A tryptophan on the face of a helix marks the site on human erythropoietin, the hormone that drives red blood cell production, against which this nanobody is modeled. All structures and outcomes are computed, so every statement about binding is a prediction and none is a measurement.

Target sequence: APPRLICDSRVLERYLLEAKEAENITTGCAEHCSLNENITVPDTKVNFYAWKRMEVGQQAVEVWQGLALLSEAVLRGQALLVNSSQPWEPLQLHVDKAVSGLRSLTTLLRALGAQKEAISPPDAASAAPLRTITADTFRKLFRVYSNFLRGKLKLYTGEACRTGDR

Starting nanobody: EVQLVESGGGLVQPGGSLRLSCAASGFLLRFLRLYWVRQAPGKGLEWVSEINLLGTTKKYPQSVRGRFTISRDNAKNTLYLQMNSLRPEDTAVYYCAKNKEFLFVPGINLGDLVRGQGTLVTVSS

This is the structural model for those sequences.
């Protein structure tokens, strides 16, 4: 069986470095980095107390919701750049990298394999409302991506890799 | 035991209405862009509707626009299709579907779907 690469902390650090680089090139960027619309992105805030009390399956729900929203948001941002009359190549490159990064991260997380018990179907009592915020700049989009990686994703993979190791 | 189960089909007169349901088990619909597709007798699959994961964007081909409405209830893990003003040419087995790839597919891939067993809709006088 292939190794669980997402459990190697250097793998996640690589995604974090790419996200930070994308955020950095958009610092101080004005008209070139506006999305010109509000895009729905996941709320990346983590209440540590509430997180520690969640079952791993509920943590997985939070992570997969965040990934789905981020993926939709980054793809929308990419489409907006393709239709732009004034493309800025460094931004276009980093958006393409974010699309590729999210795609490969999703594949790695699937290979981690939420165990059957870790991905339980939700019921009405455990199906918390999806928490979202908006982004209207590429800088905020990349910051949300970076914060998601450092927060919910890192916490989830740390726990899932430890319990799955057994 | 990943399953999609369609229901709500039946025999209805032209001009009538039906509401199809699709219940998912073993996975969460809230992560997915979802589709309805149909297959008329002797024909290939035809895309009928698309809904994004938040339910804020809904798409339809011209053949059903204005008559069909897709919706989702992520809390109940269920997808719906409201079909109004039905015509004999709407007769088909209807399936709810997702792309086999979890994320990052720009639209429906009819050759690589995960779908249920379908529910038959017959529009006939």
């Amino acid at each position: 069986a292939p190794p669980r690469l997402i459990c190697d902390s250097r793998v996640l650090e690589r995604y974090l470095l790419e996200a930070k680089e994308a955020e950095n090139i958009t610092t101080g960027c004005a008209e070139h980095c506006s999305l010109n619309e509000n895009i729905t992105v996941p709320d990346t805030k983590v209440n540590f107390y509430a997180w520690k009390r969640m079952e791993v399956g509920q943590q997985a729900v939070e992570v997969w919701q965040g990934l789905a929203l981020l993926s939709e948001a980054v793809l929308r941002g990419q489409a907006l750049l393709v239709n732009s009359s004034q493309p800025w190549e460094p931004l276009q490159l980093h958006v393409d990298k974010a699309v590729s990064g999210l795609r490969s991260l999703t594949t790695l997380l699937r290979a981690l394999g939420a165990q059957k018990e870790a991905i339980s179907p939700p019921d009405a009592a455990s199906a918390a409302p999806l928490r979202t915020i908006t982004a209207d700049t590429f800088r905020k989009l990349f910051r949300v991506y970076s914060n998601f990686l450092r927060g919910k994703l890192k916490l989830y993979t740390g726990e899932a890799c430890r319990t799955g190791d057994r | 035991e990943v399953q999609l189960v369609e229901s709500g089909g039946g025999l209805v007169q032209p001009g009538g209405s039906l509401r199809l349901s699709c219940a998912a088990s073993g996975f969460l619909l809230r992560f997915l862009r979802l589709y309805w597709v149909r297959q008329a007798p002797g024909k290939g699959l035809e895309w009928v509707s698309e809904i994004n994961l938040l339910g804020t964007t809904k798409k339809y081909p011209q053949s059903v626009r204005g008559r069909f409405t897709i919706s989702r209830d992520n809390a109940k893990n269920t997808l719906y299709l409201q079909m109004n003003s039905l015509r004999p040419e709407d007769t088909a087995v209807y399936y709810c579907a997702k792309n086999k790839e979890f994320l990052f597919v720009p639209g429906i891939n009819l050759g690589d779907l995960v779908r249920g067993q379908g529910t038959l809709v017959t529009v006939s006088s």

Numbering is sequential along each chain and follows no antibody scheme. Initially, binder Phe31 and Phe102 rest against that tryptophan, target Trp64, while binder Arg33 forms a salt bridge with target Glu72. Every mutation is made in the binder, on the best design so far, called the template.

## Design 1

Phe31Val with Leu53Arg is computed to be unfavorable. In the template, Phe31 of CDR1 covers target Val61, Trp64 and Gln65, and Leu53 of CDR2 meets target Ala68, Leu69 and Glu72. The mutant has no reliable pose. Shrinking the first side chain and charging the second may both spoil largely nonpolar packing.

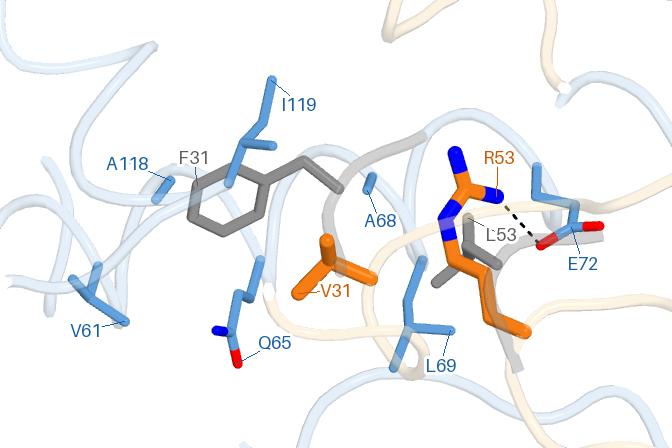
Phe31Val and Leu53Arg near target Val61, Gln65, Leu69 and Glu72, with old side chains gray, new ones orange and target residues blue. Here and below, any dashes link polar atoms that lie close in one sampled model; some don't hold up in repeat predictions, and the text doesn't count them.

## Design 2

Arg30Val and Arg33Asn are expected to give a weaker binder. Template Arg30 lies against target Gln65 and hydrogen-bonds to the backbone of target Ala128, while Arg33 pairs with target Glu72. Valine has no side-chain donor and asparagine has no charge, which may explain why the mutant cannot be placed with confidence.

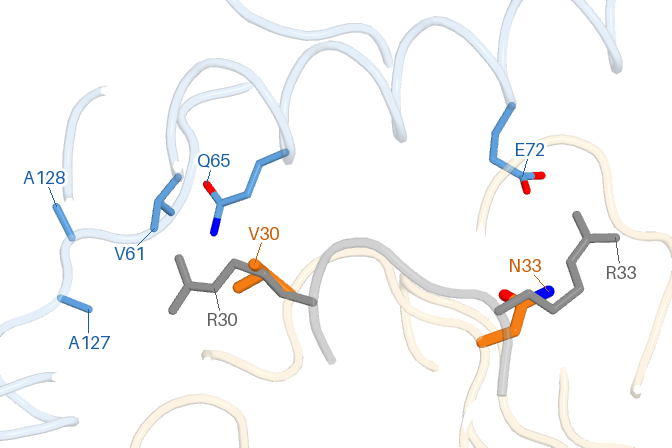
Arg30Val and Arg33Asn with target Gln65, Glu72 and Ala128.

## Design 3

The CDR3 pair Phe104Leu and Val105Asp is computed to be slightly favorable and is carried forward. Leu104 keeps the ring's contacts with target Ser71, Leu75, Leu102 and Arg103, loses target Val99, and adds a backbone hydrogen bond to Arg103. Asp105 grazes target Leu75, whereas valine had no steady partner. The small gain cannot be assigned to either mutation.

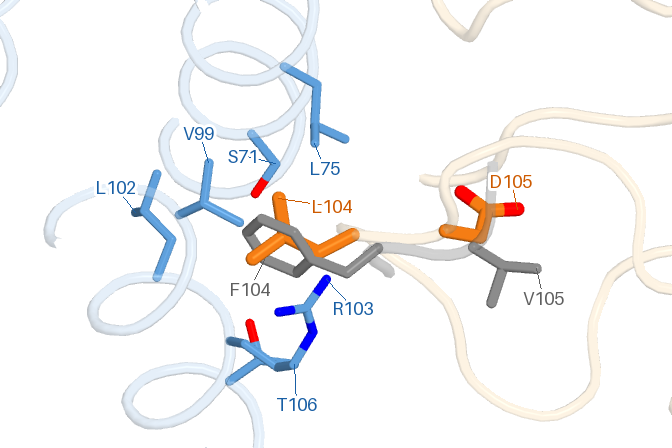
Phe104Leu and Val105Asp beside target Ser71, Leu75, Val99 and Arg103.

## Design 4

A much weaker binder is expected from Arg30Phe with Leu104Tyr. No dependable pose emerges. Phenylalanine cannot reproduce the Arg30 hydrogen bond to target Ala128, and tyrosine would bring a hydroxyl toward target Leu75 and Leu102, so either change could be responsible.

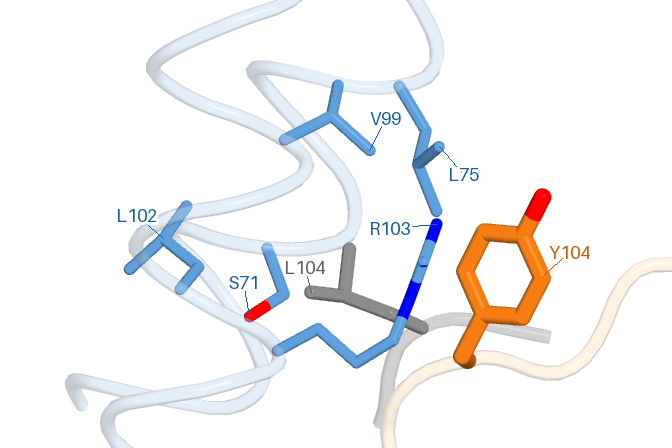
Leu104Tyr among target Ser71, Leu75, Val99, Leu102 and Arg103.

## Design 5

Gly26Leu with Asn52His is computed to be strongly favorable, and this design becomes the template. Gly26 only brushed target Ala118, Ile119 and Ser120, whereas Leu26 packs against target Glu117. His52 preserves the hydrogen bond that asparagine made to target Glu72.

The pose also shifts. Binder Phe27 gains target Pro121, binder Leu28 reaches target Trp64, and binder Glu101 forms a salt bridge with target Arg103. In exchange, binder Leu53 and Leu54 leave target Ala68 and Thr40, respectively. The benefit plausibly comes from this broader reseating, although neither mutation is tested alone.

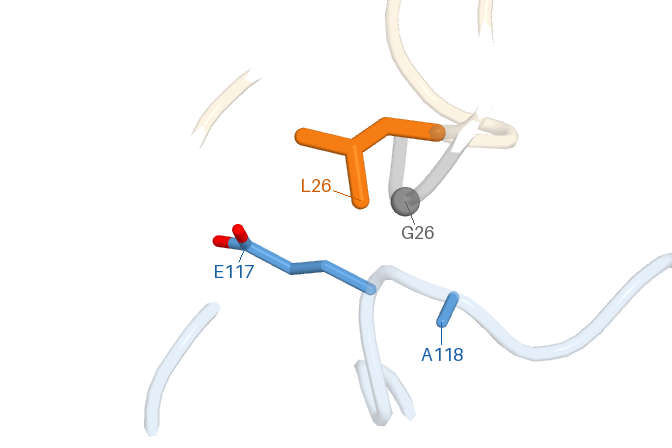
Gly26Leu near target Glu117 and Ala118, with the old binder superimposed on the new pose.

## Design 6

Together, Arg30Leu and Phe31Ser are computed to be strongly unfavorable. In the shifted template, Arg30 merely skims target Pro121 and Ser126, while Phe31 still covers target Val61, Trp64 and Gln65. The mutant's placement is uncertain, but exchanging the ring for a small polar group seems the likelier cause.

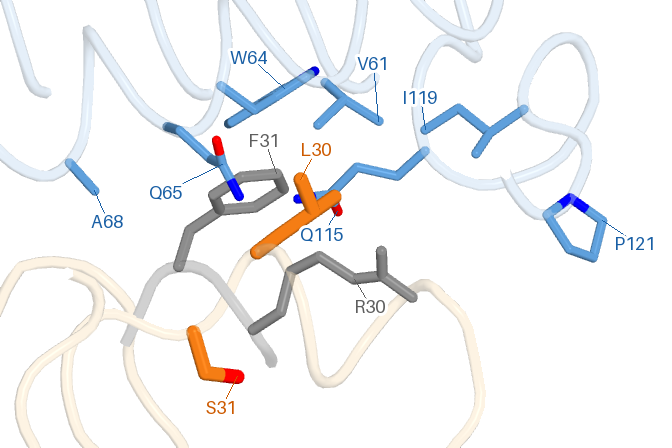
Arg30Leu and Phe31Ser with target Val61, Trp64, Gln65 and Pro121.

## Design 7

Leu26Gly with Leu53Trp is expected to bind much more weakly. The reversion removes the side chain that meets target Glu117, and tryptophan enlarges the one touching target Leu69. Glycine's flexibility may undo the new seating of CDR1, though without a trustworthy pose the two effects cannot be separated.

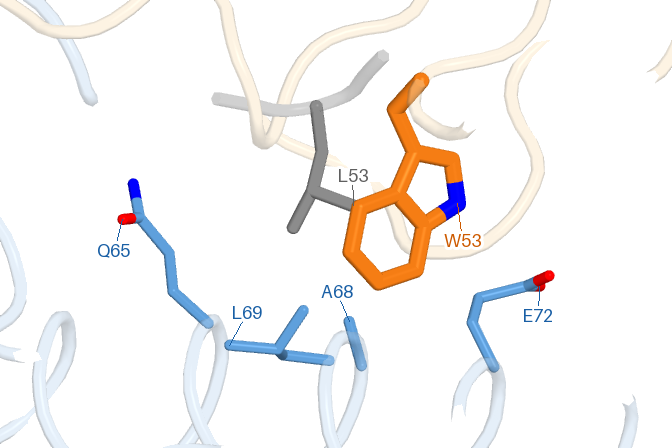
Leu53Trp beside target Gln65, Ala68, Leu69 and Glu72.

## Design 8

Combining Phe31Ser with Asp105Val is computed to be highly unfavorable. The model settles on no clear arrangement. Asp105 has only a glancing contact with target Leu75, and valine was accommodated here at the start. Suspicion therefore falls again on removing the Phe31 ring from target Val61, Trp64 and Gln65.

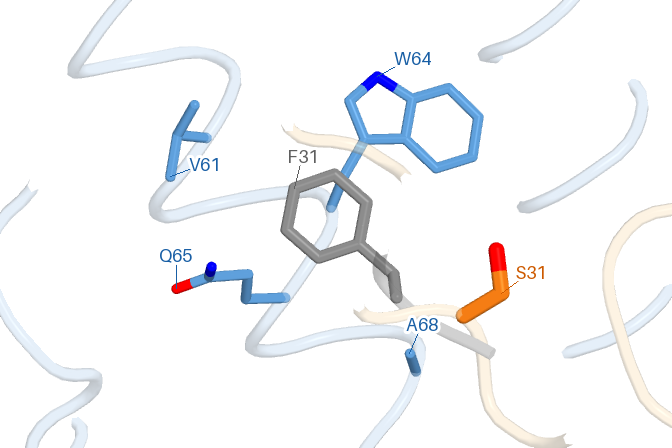
Phe31Ser facing target Val61, Trp64, Gln65 and Ala68.

## Design 9

Phe27Asn and Leu53Lys yield what is expected to be a far weaker binder. Template Phe27 contacts target Val61 and Pro121, and Leu53 contacts target Leu69. Both mutations offer polar groups to nonpolar partners, a possible reason that no convincing complex is found.

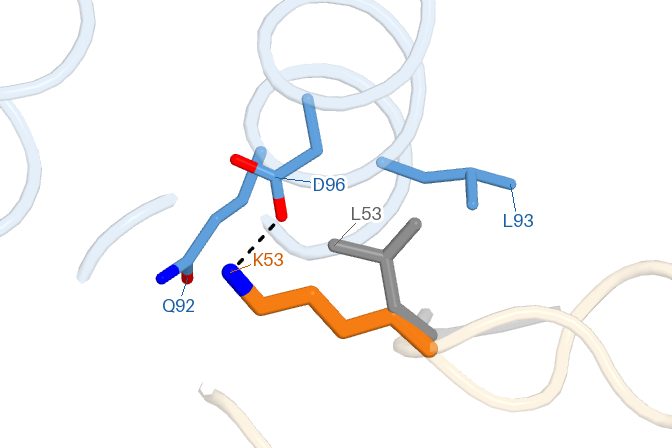
Leu53Lys with target Gln92, Leu93 and Asp96, the old binder overlaid on the new pose.

## Design 10

Leu26Asn plus Phe31Trp is computed to be strongly unfavorable. Asparagine replaces the leucine lying against target Glu117, and the larger indole may not fit where phenylalanine meets target Val61, Trp64 and Gln65. The pose is unresolved, so both explanations remain tentative.

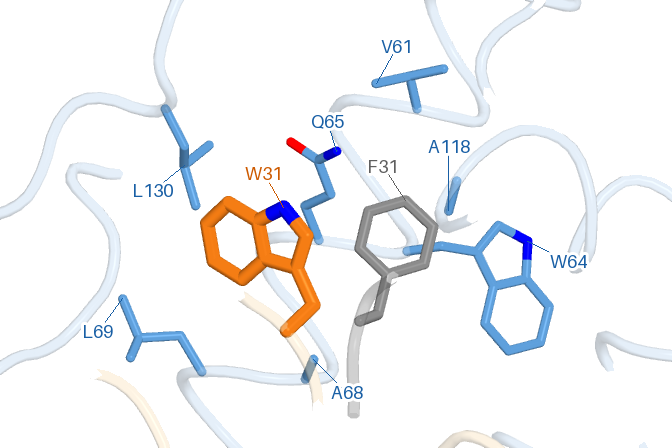
Phe31Trp near target Val61, Trp64, Gln65 and Leu69.

## Design 11

With Arg33Tyr and Leu104Phe, the nanobody is expected to be a much weaker binder. It has no reliable pose. Leu104 touches target Ser71, Leu75 and Arg103, a surface that accepted phenylalanine in the starting design. Loss of the Arg33 salt bridge to target Glu72 is thus the more probable cause.

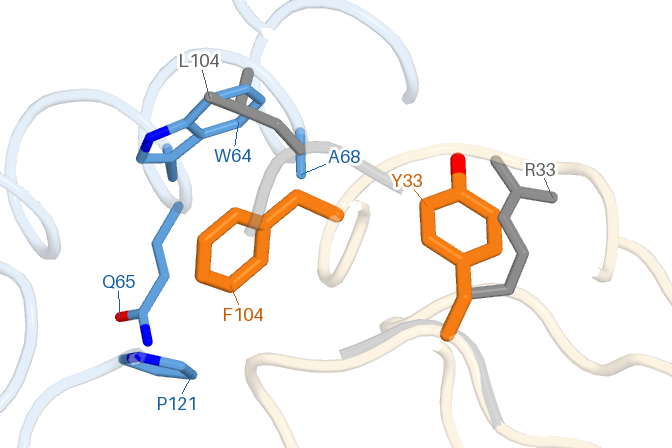
Leu104Phe and Arg33Tyr with target Trp64, Gln65, Ala68 and Pro121, the old binder overlaid on the new pose.

## Design 12

The pairing of Leu26Tyr and Leu54Asn is computed to be very unfavorable. Template Leu26 meets target Glu117, and Leu54 lies against target Gln65 and Leu69. Added bulk at the first position or polarity at the second may disturb the fit, but the modeled complex is too uncertain to show which.

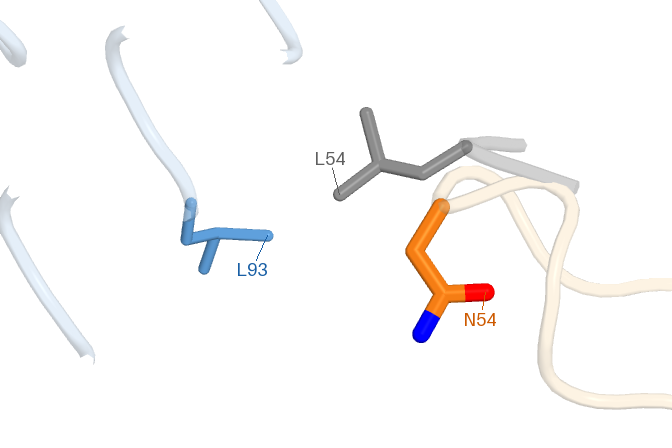
Leu54Asn near target Leu93, with the old binder superimposed on the new pose.

## Design 13

Leu53Trp with Leu104Phe is expected to give a slightly stronger binder, which becomes the template. Trp53 extends from target Leu69 onto Gln65 and Ala68. Phe104 keeps target Ser71, Leu75 and Arg103 and adds Val99 and Leu102. Elsewhere, binder Leu103 gains a backbone hydrogen bond to target Ser71, and binder Leu54 loses target Leu69.

The rings appear to cover the helical surface more fully. Their acceptance here suggests that Leu26Gly and Arg33Tyr were the damaging mutations in designs 7 and 11, although context may also matter.

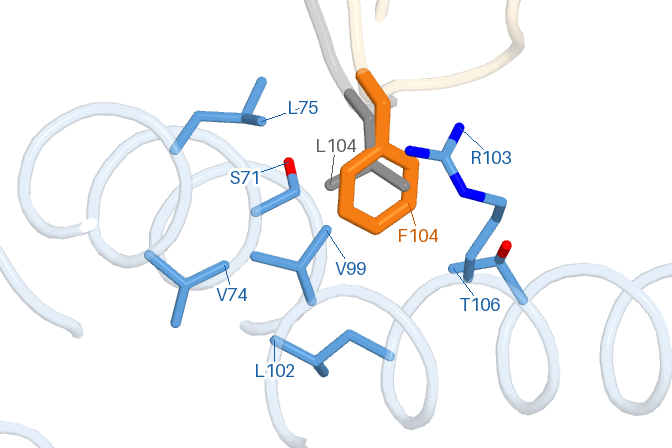
Leu104Phe among target Ser71, Leu75, Val99, Leu102 and Arg103.

## Design 14

Leu28Asn with Phe104Trp is computed to be strongly unfavorable. Template Leu28 nestles against target Trp64, Arg110 and Gln115, where asparagine would offer less nonpolar surface. Tryptophan may also be too large for the space between target Leu75, Val99 and Leu102. No credible pose is available to distinguish these possibilities.

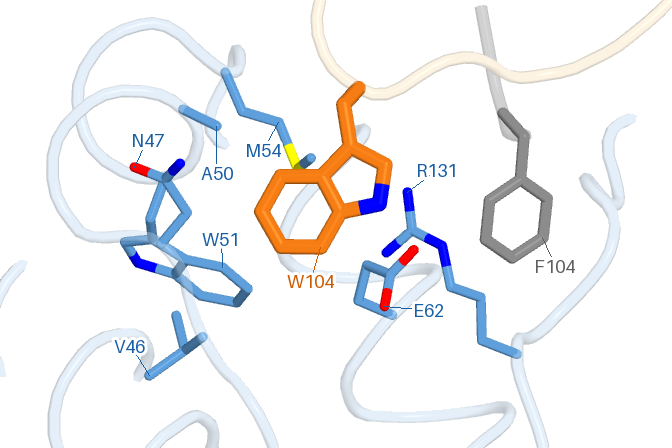
Phe104Trp with target Val46, Trp51 and Met54, the old binder overlaid on the new pose.

## Design 15

A weaker binder is expected from Phe104Asp and Asp105Ile. Asp104 gives up the ring's contacts, including target Leu75, Val99 and Leu102, and sits against target Glu72, where like charges probably repel. Binder Phe102 and Leu103 both lose target Trp64, and Leu103 also loses target Leu67. Ile105 does pack against target Leu75, and binder Asn77, Glu101 and Leu103 gain packing with target Ile119, Arg103 and Ser71, respectively, but these additions apparently do not compensate.

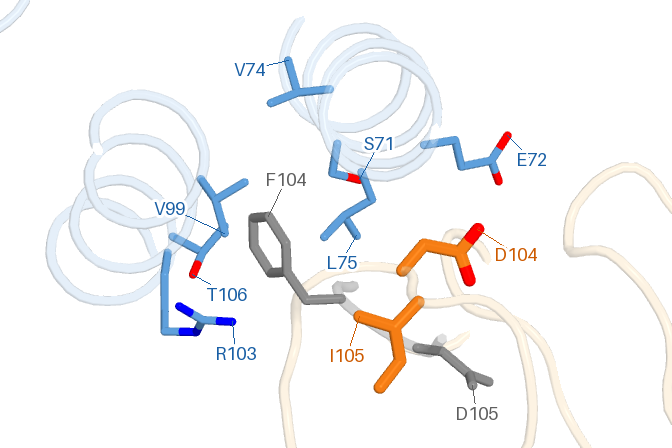
Phe104Asp and Asp105Ile beside target Ser71, Glu72, Leu75 and Arg103.

## Design 16

Trp53Arg and Phe102Pro are computed to be highly unfavorable. They remove one ring from target Gln65, Ala68 and Leu69 and another from target Trp64 and Arg110. Proline may additionally distort CDR3, although the mutant cannot be positioned reliably enough to tell.

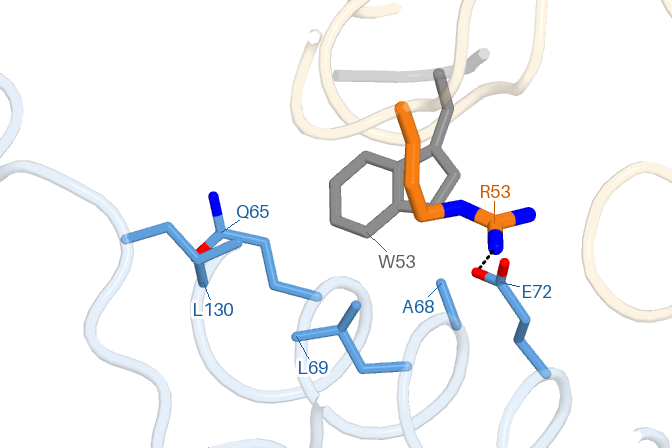
Trp53Arg near target Gln65, Ala68, Leu69, Glu72 and Leu130.

## The resulting interface

Design 13 is the best overall. It has a confidently modeled interface and is expected to be a much stronger binder than the start. It carries Gly26Leu, Asn52His, Leu53Trp and Val105Asp, with position 104 returned to phenylalanine.

Final sequence: EVQLVESGGGLVQPGGSLRLSCAASLFLLRFLRLYWVRQAPGKGLEWVSEIHWLGTTKKYPQSVRGRFTISRDNAKNTLYLQMNSLRPEDTAVYYCAKNKEFLFDPGINLGDLVRGQGTLVTVSS

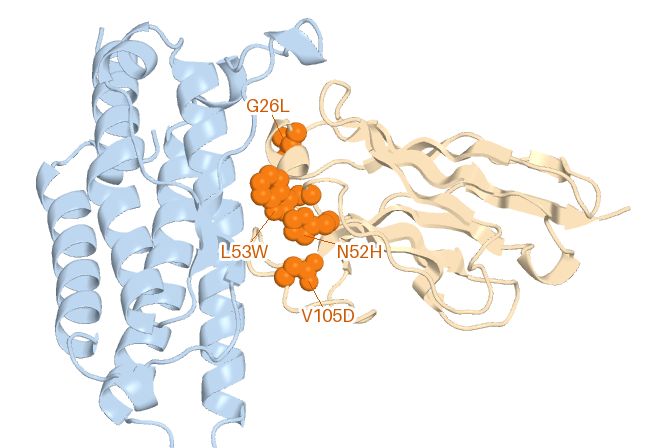
The final complex, with the target pale blue, the binder pale orange and side chains that differ from the start as orange spheres.

The predictions favor broad nonpolar coverage of the target's helices. Binder Leu28, Phe31, Phe102 and Leu103 surround target Trp64, with binder Phe27 on neighboring target Val61. Tryptophan or leucine at binder position 53 suits target Leu69, and phenylalanine or leucine at 104 suits the patch around target Leu75. Complementary polar groups complete the interface: binder Arg33 and His52 engage target Glu72, and binder Glu101 pairs with target Arg103. Binder Leu26 and His52 together bring the largest predicted gain.

Because all mutations come in pairs, the cautions for individual positions are inferences. The predictions disfavor replacing binder Leu26, Phe31 or Arg33, placing polar or charged side chains at 27, 28, 53 or 54, and introducing proline at 102. At 104 they argue against rings larger than phenylalanine and against a negative charge facing target Glu72.